User: The target is the molybdopterin synthase sulfur carrier subunit from Verrucomicrobiota: MKNAENKSYQIFKAAHSNIYSMKIKVRFWSYFSDLTGCKQTSIEVDQGITLGQLHEKVCDKFLELKAAKNSTLKVVNVDYQDSNFVLSDGDEVSLFPPVQGG

The starting binder is a 118-residue nanobody: QGQLVESGGGLVQPGGSLRLSCADAGDIFNIQISAWYRQAPGKERELVARIGNDGDTTYADFVKGRFTISRDNAKSTLYLQMNSLKPEDTAMYYCARLATNKGLRTYWGQGTRVTVSA

Backbone model:
């Protein structure tokens, strides 16, 4: 009885969580891919997440990026976006270290 | 200066092929990401394909292997080979290139029209 009820509750929670989540692909450019050990990762997040919040989750997963956090350039698809930009399902976020102009 | 110009659009029957080109005057340097977008009347602009400077490509789900993005760096030209075209591919097609030659900046073309109809 207790095992069946607990299992049903966990299945219910999982189903409702999946309805409100999405996966965001994150790409690491230049030497960031050496720091993270991969060229890209997928992060499951709640719908409504902002670019800034997504960036914080990435730095929590890949701690070697924290030192560059405030200088990291953030691109959604091909456009610069502010930290307040709300991400949509299917968006791809690219993280670049500072670049030289000119 | 820093202007992208698309070409290669036109009218084609279903099942046909087109090759889109996107060129600049050779004055956009250090290109990081190149992409093709499309916009049908009354619809939002959507990604078709993108290619990174490392050669990695991403395609929208609706492409289903029918389109191929590529580039010729010597000619500073981006391509989209479009095969097995369908009426729902009818749209204005835009190229975009993200570059670092004057800060991290995105350049857009004016678009080329593709019409797929019997």

Where do they meet?

Advisor: Numbering sequentially along each chain, binder CDR1 touches target W29 and F96, CDR2 forms salt bridges with target R27 and E92, and CDR3 covers target L73, V75, V78, Y80 and F96. All structures and outcomes here are computed predictions, not assay results. Each variant is compared with its parent, the best design so far.

User: Does D56R/L98I reduce affinity?

Advisor: Yes, predicted affinity falls sharply. Binder D56 pairs with target R27, and binder L98 rests against target V75 and F96. The variant has no reliable pose. Arginine may repel target R27, but isoleucine's different branching could also contribute.

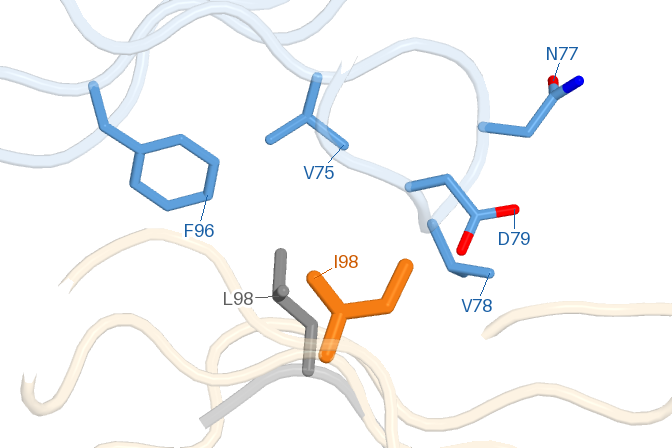
L98I overlaid on the parent's pose, with the old side chain gray, the new orange, and target residues including V75 and F96 blue. Each close-up shows one of several predicted models, with close polar atoms joined by dashes; a bond that most other predictions lack is treated as absent in the text.

User: What is the expected affinity change for N101H/L104V?

Advisor: None to speak of, so the parent stays. Binder 101 loses its backbone hydrogen bond to target G102, suggesting it is dispensable. Binder 104 trades target L73 and Y80 for F96, keeping a hydrophobic contact.

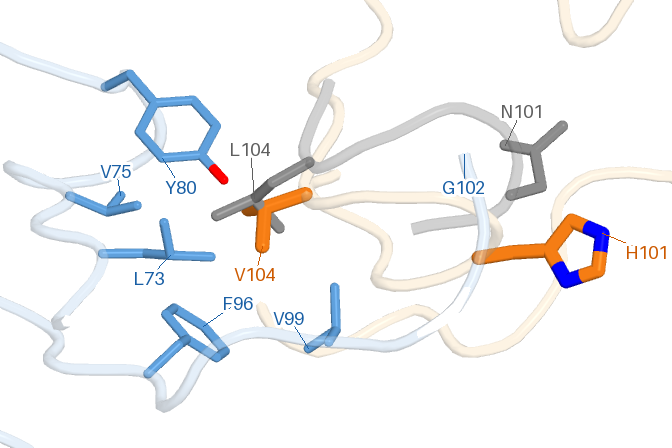
N101H/L104V near target L73, Y80, F96 and G102.

User: How should D56S/K102G rank against the parent?

Advisor: Below it, by prediction. Serine removes the charge facing target R27, whereas binder K102 only grazes target G102. The lost acid is the likelier cause, though the new contacts are uncertain.

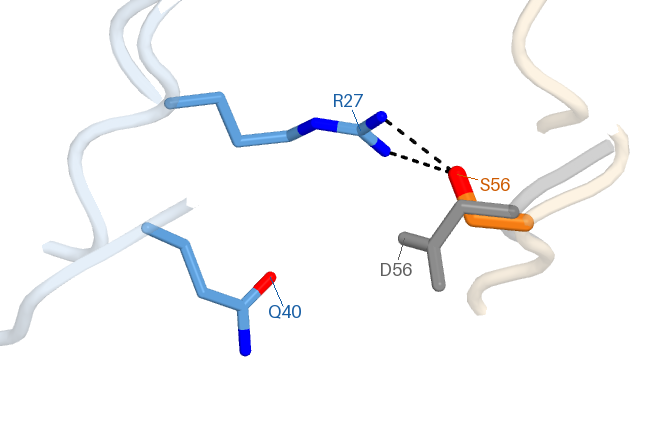
D56S near target R27 and Q40.

User: Does D54W/D56W leave binding intact?

Advisor: No, modelled binding suffers badly, and no clear pose emerges. Both aspartates pair with target R27 in the parent. Tryptophans remove those charges and may crowd the site.

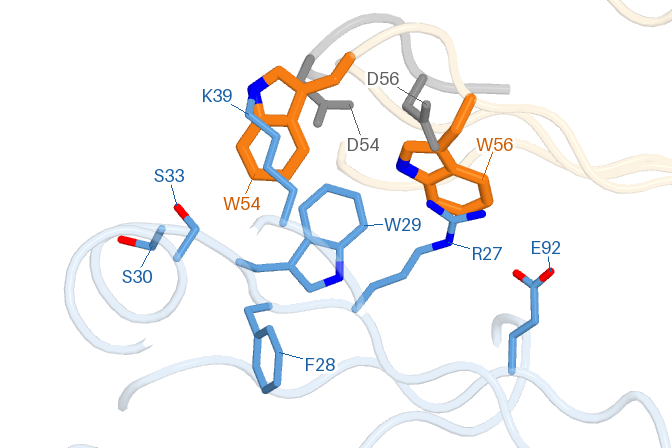
D54W/D56W near target R27, W29, K39 and E92.

User: Would I regret ordering D54L/G103L?

Advisor: Probably; predicted binding gets worse. Leucine cannot keep binder D54's salt bridge to target R27, and replacing binder G103, which skims target G101, may restrict the loop. With no dependable pose, either could matter.

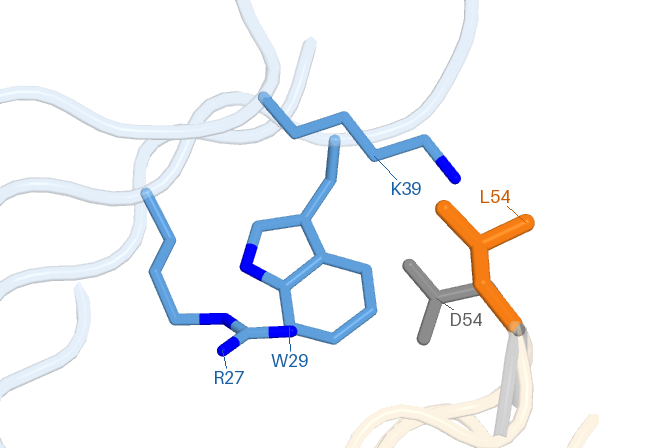
D54L overlaid on the parent's pose near target R27, W29 and K39.

User: Is R50K/D56P neutral for binding?

Advisor: Yes, it is predicted to be about neutral, and the parent stays. Binder 50 and 56 lose their salt bridges to target E92 and R27. The pose shifts, however: the lysine hydrogen-bonds to target N77 and the G90 backbone, and binder R45 pairs with target D79. These contacts may compensate.

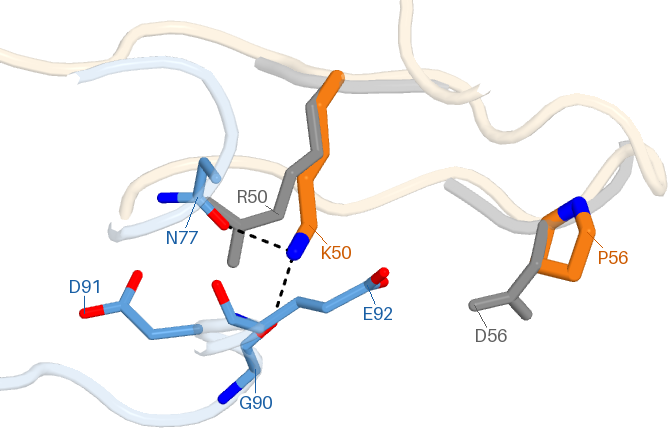
R50K/D56P in the new pose, with the parent overlaid, near target N77, G90 and E92.

User: Does D56K/L104D reduce affinity?

Advisor: Yes, computed affinity drops steeply, and the pose is unresolved. Judging from the parent, lysine puts a like charge beside target R27, while aspartate brings charge to where leucine meets target L73 and Y80.

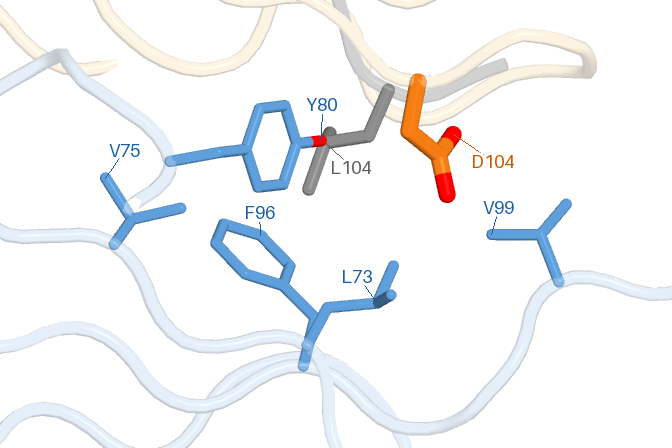
L104D near target L73, V75, Y80 and F96.

User: What affinity change is expected for R50G/D56T?

Advisor: A large decrease. The binder's salt bridges from these positions to target E92 and R27 cannot form, and no convincing pose appears. Unlike lysine, glycine has no side chain to make substitute bonds, which may explain the contrast with R50K/D56P.

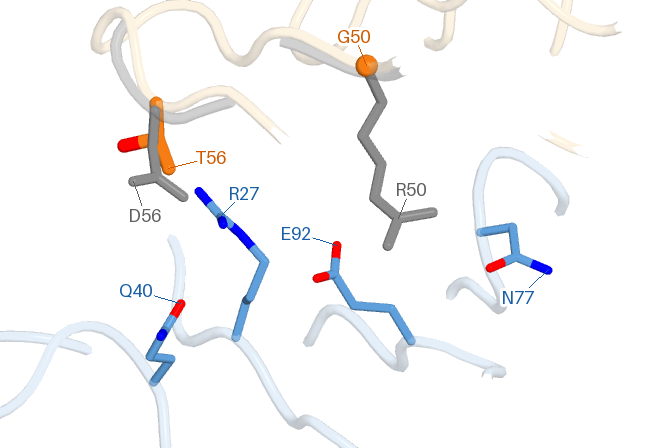
R50G/D56T overlaid on the parent's pose near target R27, N77 and E92.

User: Where does T58D/T106V rank?

Advisor: Far below the parent in predicted binding, with no trustworthy pose. Binder T106 hydrogen-bonds to the target V78 backbone, and valine has a similar shape but no hydroxyl. Binder T58 brushes target K25, R27 and E92, mixed charges that make an acid's effect hard to infer.

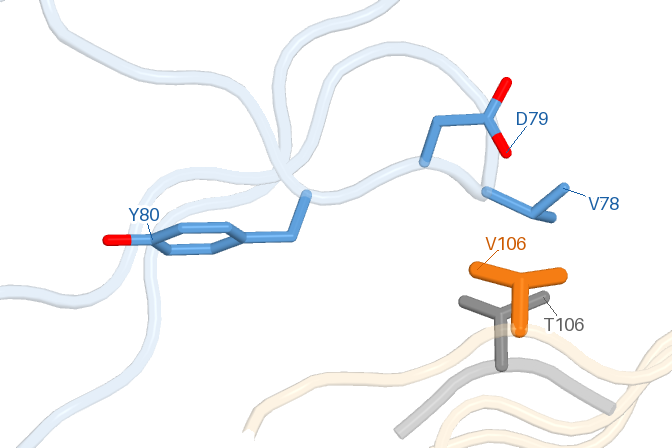
T106V near target V78, D79 and Y80.

User: Does R50N/L104M leave binding intact?

Advisor: No, it impairs predicted binding and leaves the pose uncertain. Asparagine cannot form a salt bridge with target E92. Methionine could still suit target L73 and Y80, so R50N is the likelier cause.

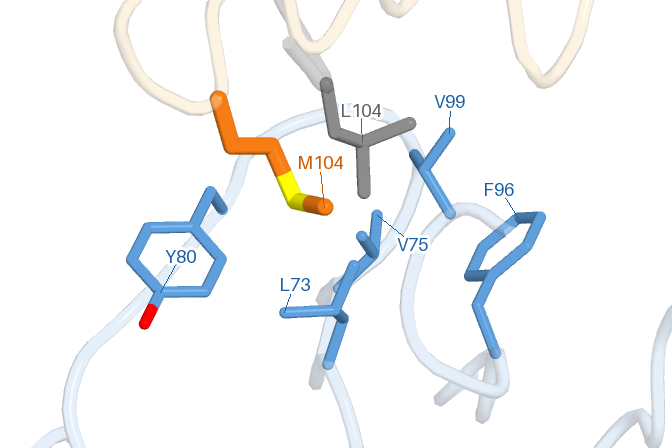
L104M near target L73, Y80 and F96.

User: Is T58Y/T106N something I'd regret ordering?

Advisor: No, predicted binding improves, making this the new parent. Binder 58, previously marginal, now lies against target G90 and hydrogen-bonds to the D89 backbone. Binder N106 keeps the bond to target V78 but leans on Y80. The pose shifts, pairing binder R45 with target D79 and separating binder D56 from target R27. Tyrosine's reach may help, though neither swap is tested alone.

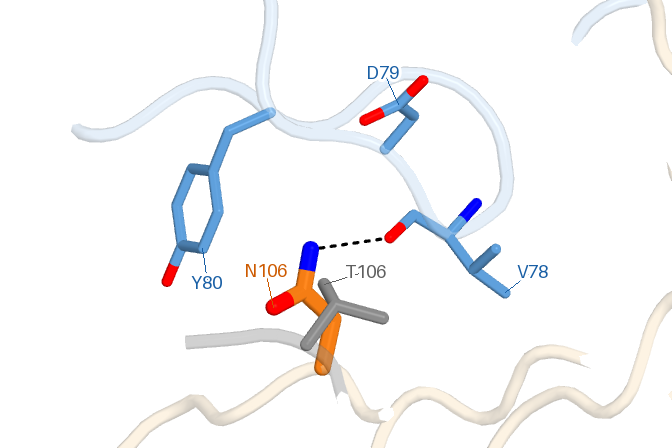
T106N near target V78, D79 and Y80.

User: Is Q32L/N106T a neutral change?

Advisor: No, it is modelled as beneficial and becomes the parent. Binder Q32 touches target W29, whereas leucine spans W29 and F96, plausibly a better match for two aromatic rings. The restored threonine nestles against target V78 and keeps the backbone bond.

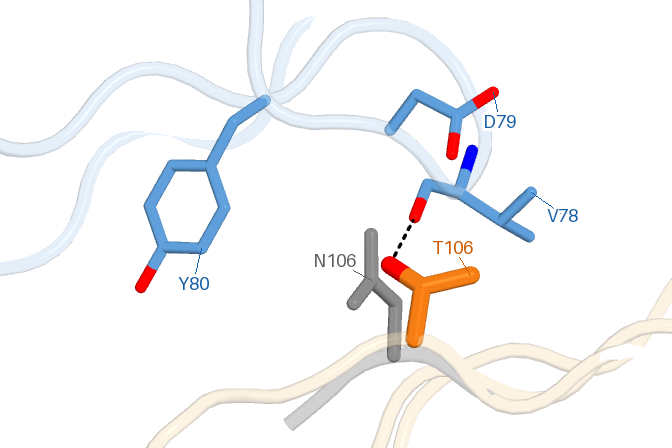
N106T near target V78, D79 and Y80.

User: Does A96V/T106W reduce affinity?

Advisor: Yes, predicted affinity plunges, and no pose is convincing. Binder A96 and T106 both sit by target V78, so larger residues may crowd it, and threonine's hydroxyl is gone too.

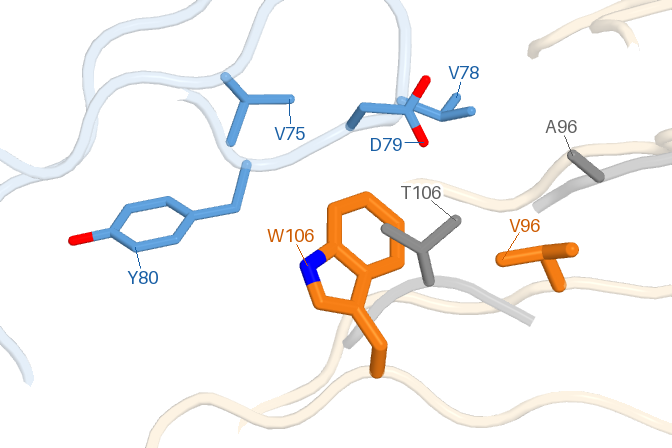
A96V/T106W near target V75, V78 and Y80.

User: What is the expected affinity change for L32D/G103Q?

Advisor: A decrease. Binder 32 still contacts target W29 and F96, but burying a charge against those rings is probably costly. Binder 103 merely shifts its glancing contact from target G102 to V99.

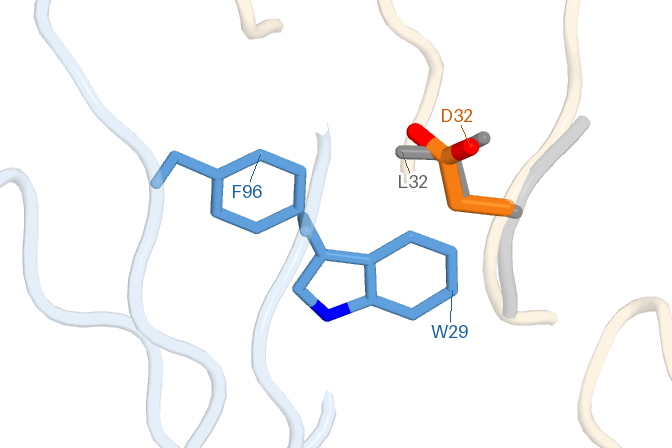
L32D near target W29 and F96.

User: How should L32T/T106Q rank?

Advisor: Far below the parent, as modelled. Binder 32 loses target F96, and binder I33 loses target W29. Glutamine keeps the backbone bond to target V78 but rests on Y80 instead. Thinner hydrophobic coverage may contribute, though the contacts don't fully explain so large a drop.

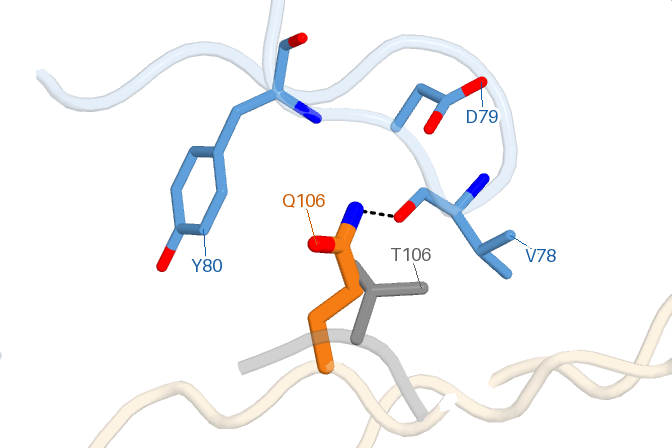
T106Q near target V78, D79 and Y80.

User: Does G103I/L104Y leave binding intact?

Advisor: Yes, predicted binding is essentially untouched, and the parent stays. Binder 104 stops packing against target Y80 but keeps its backbone hydrogen bond there and its contact with target F96. Binder 103 remains peripheral.

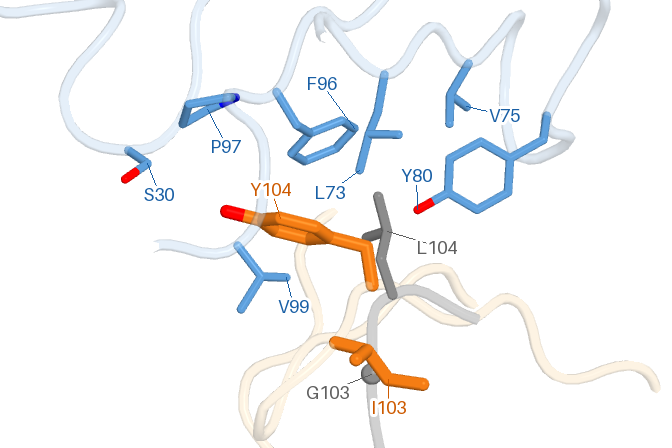
G103I/L104Y near target Y80, F96 and V99.

User: Would I regret ordering G52Y/K102R?

Advisor: No, it improves predicted binding, and both swaps are kept. Binder G52 scarcely reaches target R27, whereas tyrosine fits against target R27, W29 and E92 and hydrogen-bonds to E92. Binder D54 gains a salt bridge to target K39, and binder D56 regains target R27. Binder 102 has no lasting contact before or after, so tyrosine is the likelier contributor, though it is not isolated.

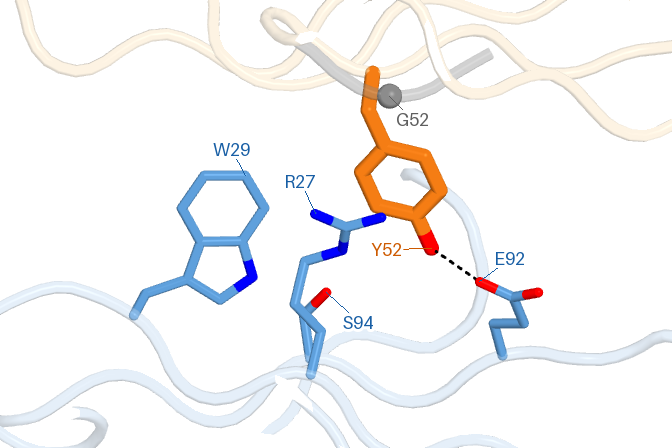
G52Y near target R27, W29, E92 and S94.

User: Which design is best overall?

Advisor: Q32L/G52Y/T58Y/K102R, which has a confidently modelled interface and far better predicted binding than the start: QGQLVESGGGLVQPGGSLRLSCADAGDIFNILISAWYRQAPGKERELVARIYNDGDTYYADFVKGRFTISRDNAKSTLYLQMNSLKPEDTAMYYCARLATNRGLRTYWGQGTRVTVSA

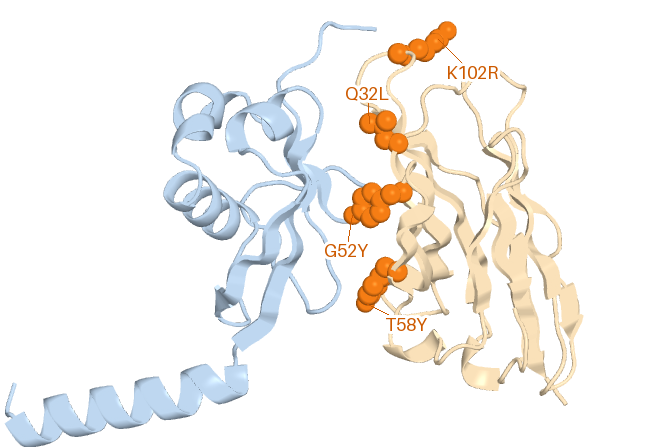
The final complex, with the target pale blue, the binder pale orange and side chains that differ from the start as orange spheres.

User: What does this target want from a binder?

Advisor: The predictions favor hydrophobic cover for target W29, V75, Y80 and F96, supplied by binder L32, I33, L98 and L104, with valine or tyrosine tolerated at 104. Beside target V78, they favor a compact hydrogen-bonding side chain at binder 106, threonine or possibly asparagine.

In CDR2, they favor complementary charges: binder D54 and D56 facing target R27, and binder R50 facing target E92, although a shifted pose can do without some of these pairs. Tyrosines at binder 52 and 58 reach surface that small residues miss.

Since the swaps come in pairs, the cautions are inferences: avoid positive charge at binder 56, acids at 32 or 104, uncharged replacements at 50 or 54, and bulk or loss of hydrogen bonding at 106.